Mutating a nanobody against a VapC family toxin

The nanobody in this exercise covers a surface of helices and adjoining loops, where nonpolar side chains lie among polar and acidic ones. That surface belongs to a VapC family toxin from a type II toxin-antitoxin system of Rhizobiaceae.

Target: MFLLSTQALMDIICENPDVTGWIRPVPAQNIHASVVSVAHVQAEILATPLEEGREVMDLALRAFVSFARRNNALELFDEGAGAVFSRIAPRDLQVDGDEDLGDMSRMVVATAIDRNLVLIEGSQPYHGQIDGLRVEDPYR

Starting nanobody: QVQLVESGGGLVQAGGSLRLSCAASGFRYRIAFMAWYRQAPGKEREWVAAIFAGGDTTKYADSVKGRFTISRDNAKNTVYLQMNSLKPEDTAVYYCYVLFTSGYWGQGTQVTVSA

Here is the predicted structure of the unmutated complex.
């Protein structure tokens, strides 16, 4: 079973063919998302300065969340994920551009590790820095 | 680092055409959503056209429908705005907007349409 990164979720909402094409053969109930990613994507949709674009993206996100909730595929950030997060939060975890992995992304990663889900995310340097993290790159 | 480089602006006579380009760099992956906005002197920035990552979904402001066409080249992370049948009312600074994980704005390119 898979957990979408925040970027992968955004790309599904915006109909990115790399991600939508990768996911199409996967049973939809096996595609999980974190409430942390949903909150982040919702915030970015609300900040988008195009009302018609906001409406389309908002409807797509609501449909995705409704389906994920019905299938027990909407992951909460609970105590188990919090324990994993506390272990990775102080680490230097590198993303492209010599930047550190942000806290919200660390919460999503912690959820993937705690739930033993395969993270759907484009390749990043930090993927090799964390034991127990499995990743699939839909952009290859 | 993320960079948006707009080009293609200039001076053109009414009825003429221009093609704007916005090249996005610093992204490893396809940008989810790209749009053009414009701002005339003394007015608020207004939306012009938008295109989603799939390229099949496009939206236009009523004031430009039938005259402007948005397109994208996903291999280059570049969005285009073909502007035909230009009017003096189209005179503005045109801004590129891209949505990835966050929203990014370009610095703008001037379009001036003379009567």
């Amino acid at each position: 079973m898979f957990l979408l990164s925040t970027q992968a979720l955004m790309d599904i909402i915006c109909e990115n063919p790399d991600v939508t094409g990768w996911i199409r053969p996967v049973p939809a109930q096996n595609i999980h998302a974190s409430v942390v990613s949903v909150a982040h994507v919702q915030a970015e949709i609300l900040a988008t300065p195009l009302e018609e674009g906001r409406e389309v993206m908002d409807l797509a996100l609501r449909a995705f969340v409704s389906f994920a909730r019905r299938n027990n595929a909407l992951e909460l950030f609970d105590e188990g994920a919090g324990a994993v997060f506390s272990r990775i939060a102080p680490r230097d975890l590198q993303v492209d551009g010599d930047e550190d992995l942000g806290d919200m992304s660390r919460m999503v990663v912690a959820t993937a590790i705690d739930r033993n889900l395969v993270l759907i995310e484009g390749s990043q340097p930090y993927h090799g820095q964390i034991d127990g993290l499995r990743v699939e790159d839909p952009y290859r | 680092q993320v960079q948006l480089v707009e080009s293609g602006g200039g001076l053109v006579q009414a009825g003429g055409s221009l093609r704007l380009s916005c090249a996005a760099s610093g992204f490893r992956y396809r940008i989810a959503f790209m749009a053009w906005y414009r701002q005339a002197p003394g007015k608020e920035r207004e939306w012009v056209a938008a295109i989603f990552a799939g390229g099949d979904t496009t939206k236009y402001a009523d004031s430009v429908k039938g005259r402007f066409t948005i397109s994208r080249d996903n291999a280059k992370n570049t969005v285009y705005l073909q502007m035909n049948s230009l009017k003096p009312e189209d005179t503005a600074v045109y801004y590129c907007y891209v949505l990835f994980t966050s929203g990014y704005w370009g610095q703008g390119t001037q379009v001036t349409v003379s009567a």

Every structure and outcome here reflects how a computer model sees the interface, and none comes from an experiment. Residues are numbered sequentially along each chain, not by an antibody scheme.

At the outset, the binder's CDR1 loop reaches target C14 to D18, along with D96, S123 and Y139. CDR2 lies over target C14 to N16, V56 and M57, while CDR3 meets Q7, M10, P49 and M57. The framework also rests on target P49, L50 and E52. Each design is compared with the template, meaning the best design so far, and all mutations are in the binder.

1. What is your verdict on A53→G with L99→I: a help, a hindrance, or neither? Prediction: a hindrance. In the template, binder A53 in CDR2 touches target N16, and binder L99 in CDR3 sits against target M10 and M57. The variant cannot be placed reliably on the target. Glycine removes a methyl group and isoleucine branches closer to the backbone, so either might spoil the fit.

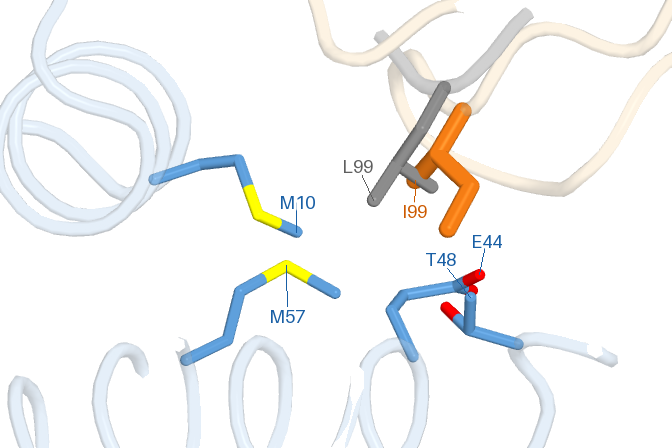
L99→I on the template's pose near target M10 and M57, with the old side chain gray, the new one orange and target residues blue. Dashes in these pictures mark polar contacts in a single prediction; the text follows the consensus of the predictions, so the two can differ.

2. With Y97→N and G103→R in CDR3, would the complex be more or less stable? Prediction: less stable. Binder Y97 lies against target P49, while binder G103 only grazes target E44. Arginine might seem a natural partner for that glutamate, but no dependable pose emerges. Losing the ring and adding bulk at the glycine are both possible causes.

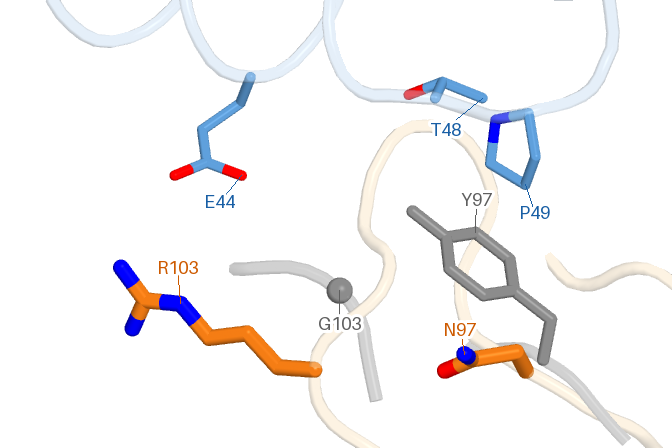
Y97→N and G103→R on the template's pose, with target E44, T48 and P49.

3. True or false: Y97→I would cost the binder some of its binding. Prediction: true, binding is lost. The tyrosine's contact with target P49 gives way to an uncertain pose. Aromatic rings stack well on proline, and this result suggests that a nonpolar side chain without a ring is a poor substitute.

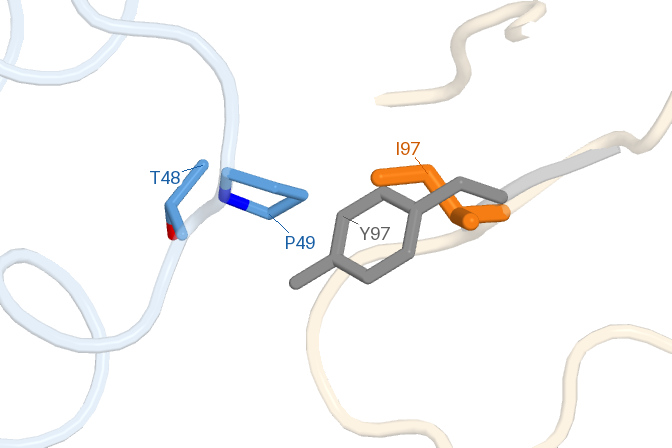
Y97→I on the template's pose, beside target T48 and P49.

4. Would you estimate that A32→P improves, impairs or maintains binding? Prediction: likely improves. In CDR1, alanine touches target C14, and proline keeps that contact while also reaching M10. Its ring adds nonpolar surface and may stiffen the loop. Elsewhere, the backbone of binder G103 gains a hydrogen bond to target E44, and that of binder R30 loses one to target N16. This design becomes the template.

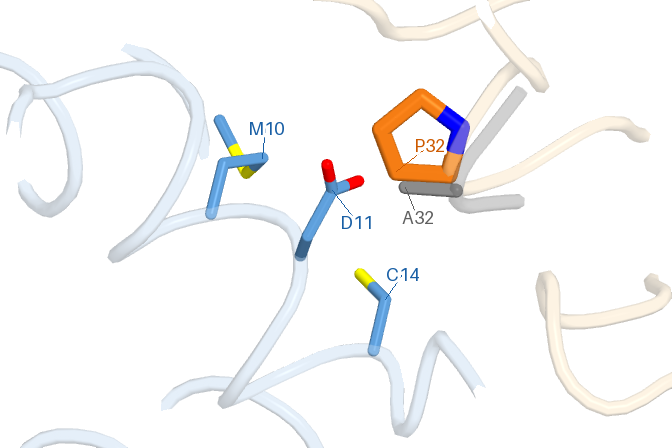
A32→P with target M10, D11 and C14.

5. Is F33→S with L99→I tolerated without loss of affinity? Prediction: no, much affinity is lost. Binder F33 in CDR1 and binder L99 both lean on target M57, with L99 also meeting M10. The model finds no convincing placement for the variant. Shrinking one nonpolar side chain and reshaping the other plausibly uncovers the methionines, though L99→I is never tested alone.

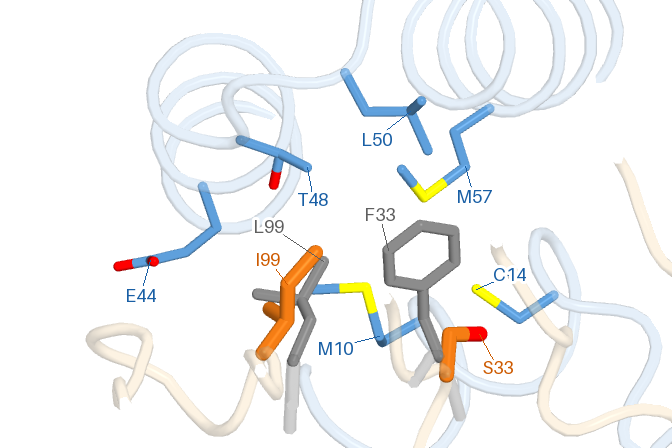
F33→S and L99→I on the template's pose, with target M10, L50 and M57.

6. Is L99→Y a help, a hindrance, or neither? Prediction: a major hindrance. Leucine fits against target M10 and M57, whereas tyrosine leaves the binder without a trustworthy pose. A larger, rigid side chain with a polar tip probably does not fit this space.

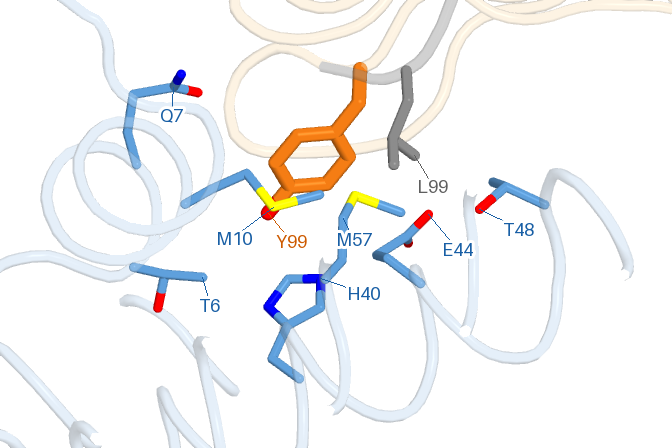
L99→Y among target M10, H40, E44 and M57.

7. If R28→N and R30→Q go into CDR1, is the complex more or less stable? Prediction: much less stable. Binder R28 forms a salt bridge with target D96 and a hydrogen bond to the backbone of S123. Binder R30 pairs with target D18 and rests on N16 and P17. The variant's pose is unresolved. Shorter, neutral amides cannot form salt bridges, a likely explanation, although the two mutations cannot be weighed separately.

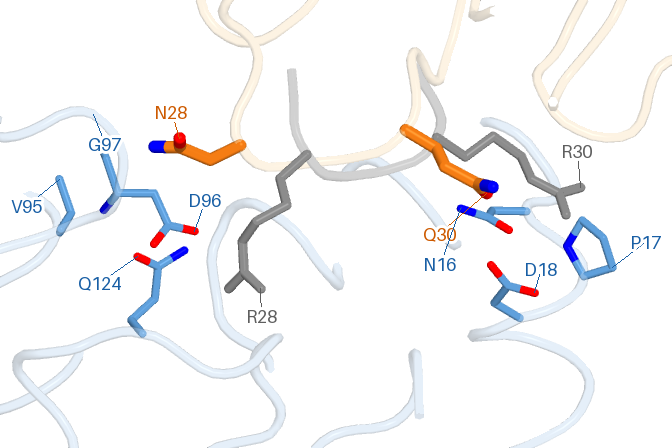
R28→N and R30→Q on the template's pose, with target N16, P17, D18 and D96.

8. True or false: G103→F would weaken binding. Prediction: true, and by a wide margin. The backbone of binder G103 hydrogen-bonds to target E44 in the template, but with phenylalanine no reliable arrangement appears. Arginine here was also part of a setback in design 2, so this spot may need glycine's small size or flexibility.

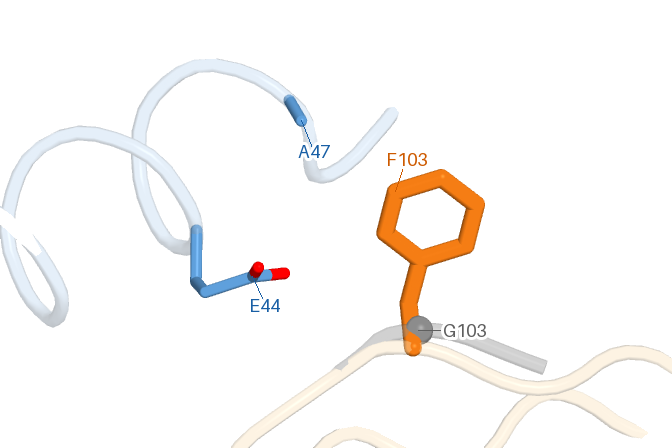
G103→F next to target E44 and A47.

9. Does F100→R with S102→A in CDR3 improve, impair or maintain binding? Prediction: likely improves. Binder F100 simply rests on target Q7. Arginine keeps that contact, adds a hydrogen bond to Q7 and forms salt bridges with target D98 and E99. Binder position 102 only brushes target E44, before and after. The new charge pairing is the likelier source of the gain, though it is not isolated. Binder R28 loses its salt bridge to target D96, and binder G103 its bond to target E44. Both mutations enter the template.

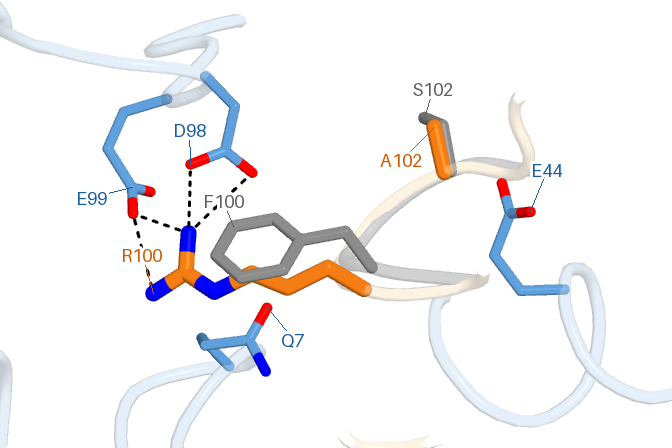
F100→R and S102→A with target Q7, E44, D98 and E99.

10. Can the binder take Y29→G without losing affinity? Prediction: no, affinity falls sharply. In CDR1, tyrosine lies against target G122 and Y139, while glycine scarcely reaches D18 and Y139. Binder R28 regains its salt bridge to target D96, and the backbone of binder R30 bonds to target N16 and D18, but binder R100 loses its salt bridges. The tyrosine appears to be an anchor whose removal is felt beyond its own loop.

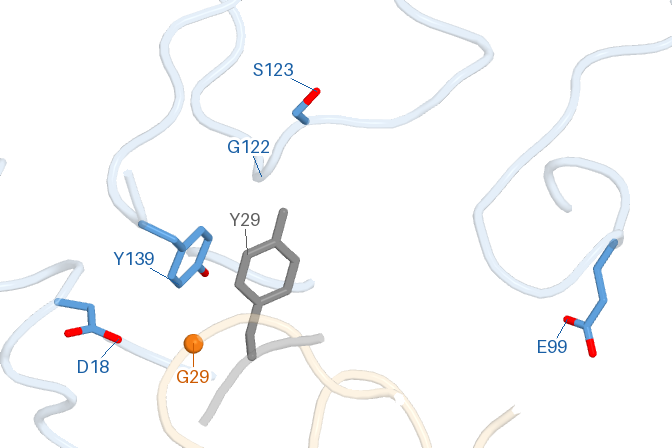
Y29→G with target D18, G122, S123 and Y139.

11. How would you judge T101→S: help, hindrance, or neither? Prediction: a hindrance. Binder T101 in CDR3 touches target Q7, and its backbone hydrogen-bonds to target Q7 and H40. Serine makes only glancing contact with Q7, H40 and E44. Threonine's extra methyl group may help hold the backbone where those bonds can form.

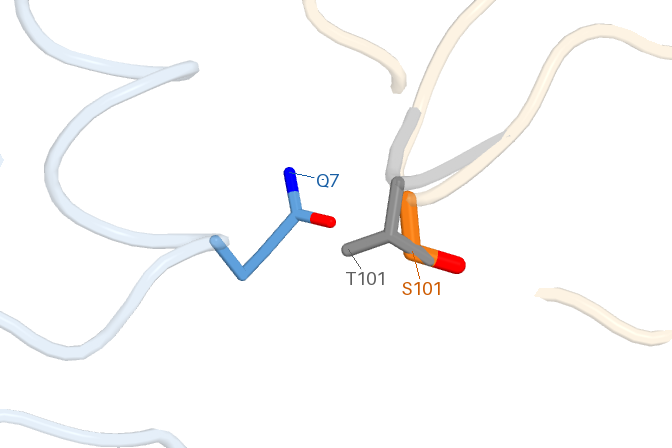
T101→S beside target Q7.

12. Would Y29→G together with A53→G make the complex more or less stable? Prediction: far less stable. The mutations remove the ring that meets target G122 and Y139 and the methyl that meets target N16, and no credible pose remains. Y29→G alone causes a large drop in design 10, so this says little about binder position 53.

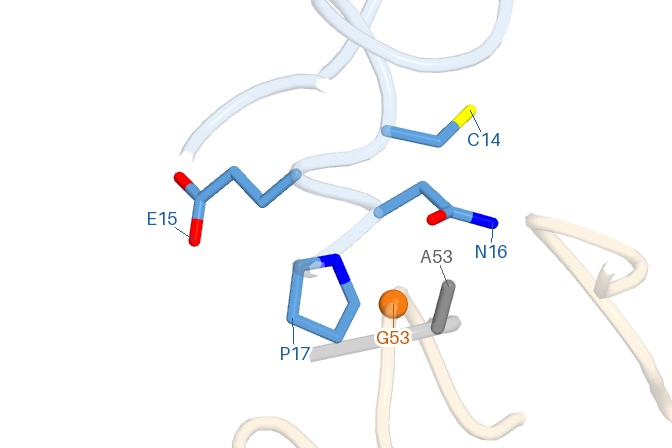
A53→G near target C14, E15, N16 and P17.

13. True or false: R28→K would give up some binding. Prediction: false, binding is gained. In this template, binder R28 touches target D96 and G97 without forming a salt bridge. Lysine gives up G97, keeps the hydrogen bond to the backbone of target S123 and restores the bridge to D96. Its compact charged tip may be easier to position here. The template now carries K28.

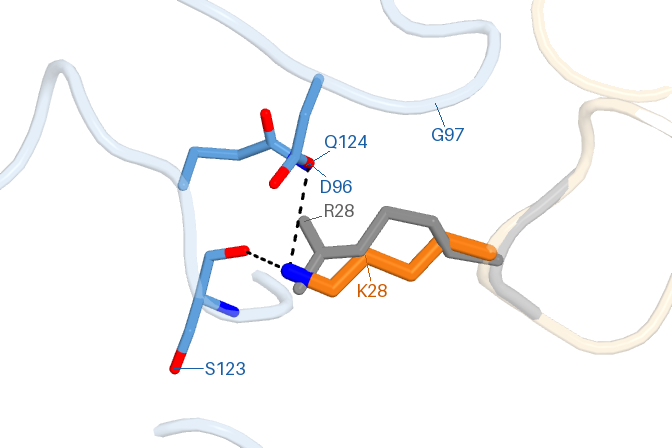
R28→K with target D96, G97 and S123.

14. What is your estimate for R100→K: is binding improved, impaired or maintained? Prediction: likely impaired, and severely. Lysine still touches target Q7 but loses arginine's salt bridges to D98 and E99. Neighbouring binder T101 also lets go of target D98, meeting T6 and H40 instead. Arginine's longer reach and broad charged group seem to matter, so positive charge alone is not enough at this position.

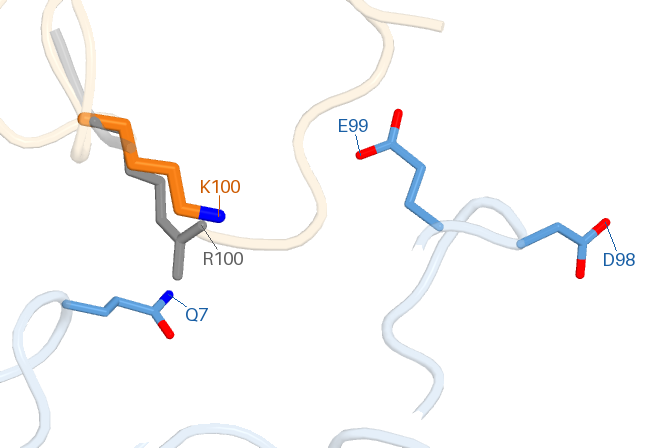
R100→K with target Q7, D98 and E99.

15. Are G26→N and T101→K tolerated with affinity intact? Prediction: no, affinity is lost. Binder position 26 in CDR1 keeps its backbone hydrogen bond to target D98. In this template, binder T101 touches target Q7, D98 and E99 and hydrogen-bonds to D98. Lysine trades the D98 contacts for a salt bridge to target E99, hydrogen bonds to H40 and S105, and contact with T6. These contacts do not clearly explain the decline, and either mutation could be responsible.

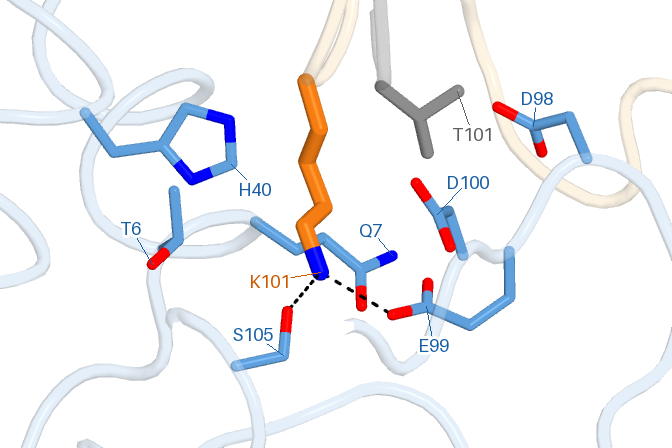
T101→K among target T6, Q7, H40, D98, E99 and S105.

16. Your verdict on F52→L with G54→D in CDR2: a help, a hindrance, or neither? Prediction: a substantial help. At binder position 52, leucine keeps phenylalanine's contacts with target C14 and V56 but drops M57. Binder G54 hardly meets the target, whereas aspartate lies against target E15 and forms a backbone-to-backbone hydrogen bond with it, despite their like charges. Binder R30 gains a hydrogen bond to target N16, while binder G26 and F27 leave target D98. A closer-seated CDR2 may explain the gain, but neither mutation can take sole credit. Both pass into the template.

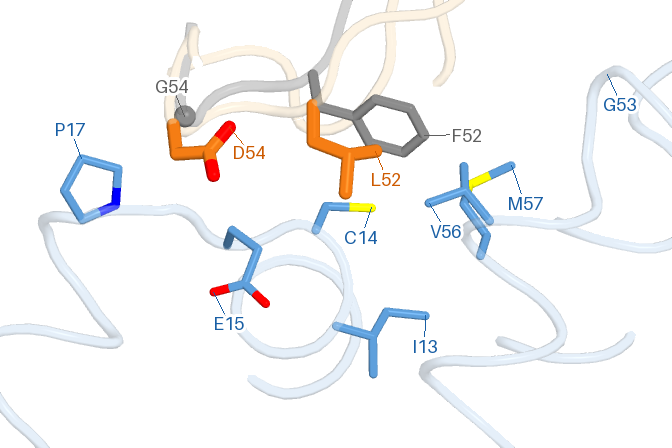
F52→L and G54→D with target C14, E15, V56 and M57.

17. With Y29→F in place, is the complex more or less stable? Prediction: much less stable. Phenylalanine preserves the ring's contacts with target Q7, G122 and Y139, but has no hydroxyl to bond with the backbone of S123. Binder R30 also loses its hydrogen bond to target N16. The hydroxyl seems to help fix CDR1 in place, and new contacts with target D96 and M10 do not compensate.

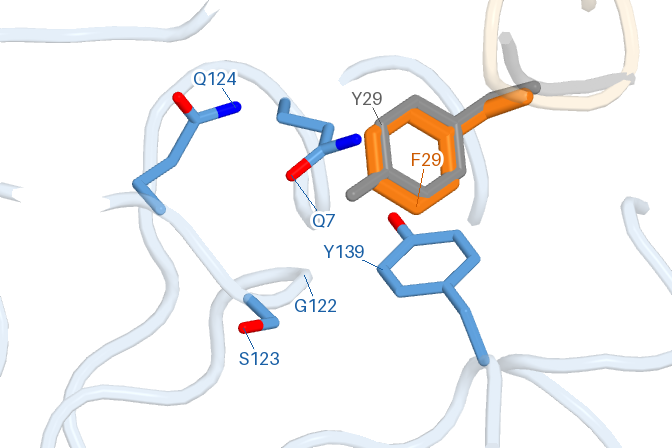
Y29→F with target Q7, G122, S123 and Y139.

18. True or false: P32→H with T57→S would cost binding. Prediction: true, a great deal is lost. Binder P32 nestles against target M10 and C14, while binder T57 in CDR2 only skims target E15 and V56. The variant has no well-defined pose. Bulky, polar histidine in a close nonpolar contact is the stronger suspect, but it is not tested alone.

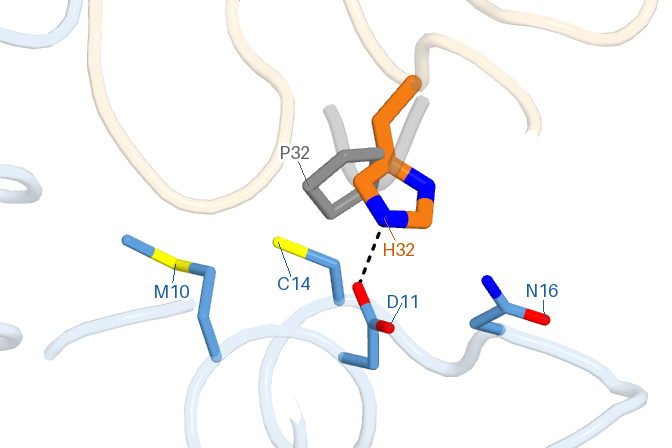
P32→H near target M10, D11, C14 and N16.

The best design overall is design 16, which carries R28→K, A32→P, F52→L, G54→D, F100→R and S102→A. It is predicted to bind far better than the starting nanobody, and the model is confident of its interface.

Final sequence: QVQLVESGGGLVQAGGSLRLSCAASGFKYRIPFMAWYRQAPGKEREWVAAILADGDTTKYADSVKGRFTISRDNAKNTVYLQMNSLKPEDTAVYYCYVLRTAGYWGQGTQVTVSA

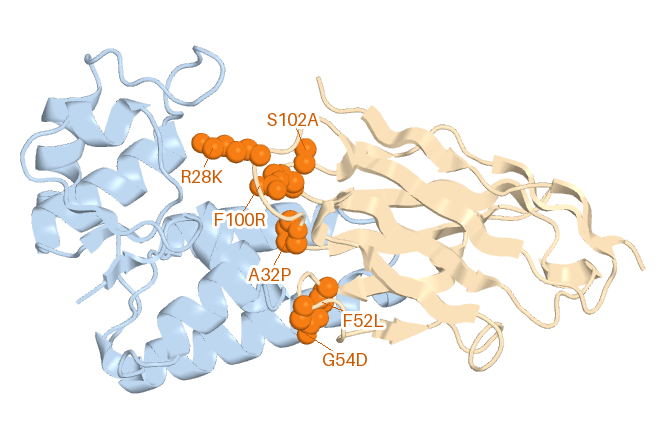
The whole final complex, with the target pale blue, the binder pale orange and the side chains that differ from the start shown as orange spheres.

What does this target want from a binder? Over target M10, C14, V56 and M57, the predictions favor well-fitted nonpolar side chains: binder P32, F33, L52 and L99. Around target T48 and P49, they favor aromatic rings, notably binder Y97, accompanied by the framework's Y37 and W105. Binder position 29 calls for tyrosine, with its ring against target G122 and Y139 and its hydroxyl toward S123.

Near the target's acidic residues, the predictions favor particular positive side chains: binder K28 for target D96, binder R30 for target D18, and binder R100, which pairs with target D98 and E99 in earlier templates. Threonine is preferred at binder position 101. Binder D54, introduced together with L52, is accepted beside target E15, where it makes a backbone bond.

The predictions argue against bulky residues at binder positions 99 and 103, removing the ring at 97 or the hydroxyl at 29, and neutralizing 28 and 30 together. Even conservative swaps need checking, since lysine is favored over arginine at binder position 28 and strongly disfavored at 100.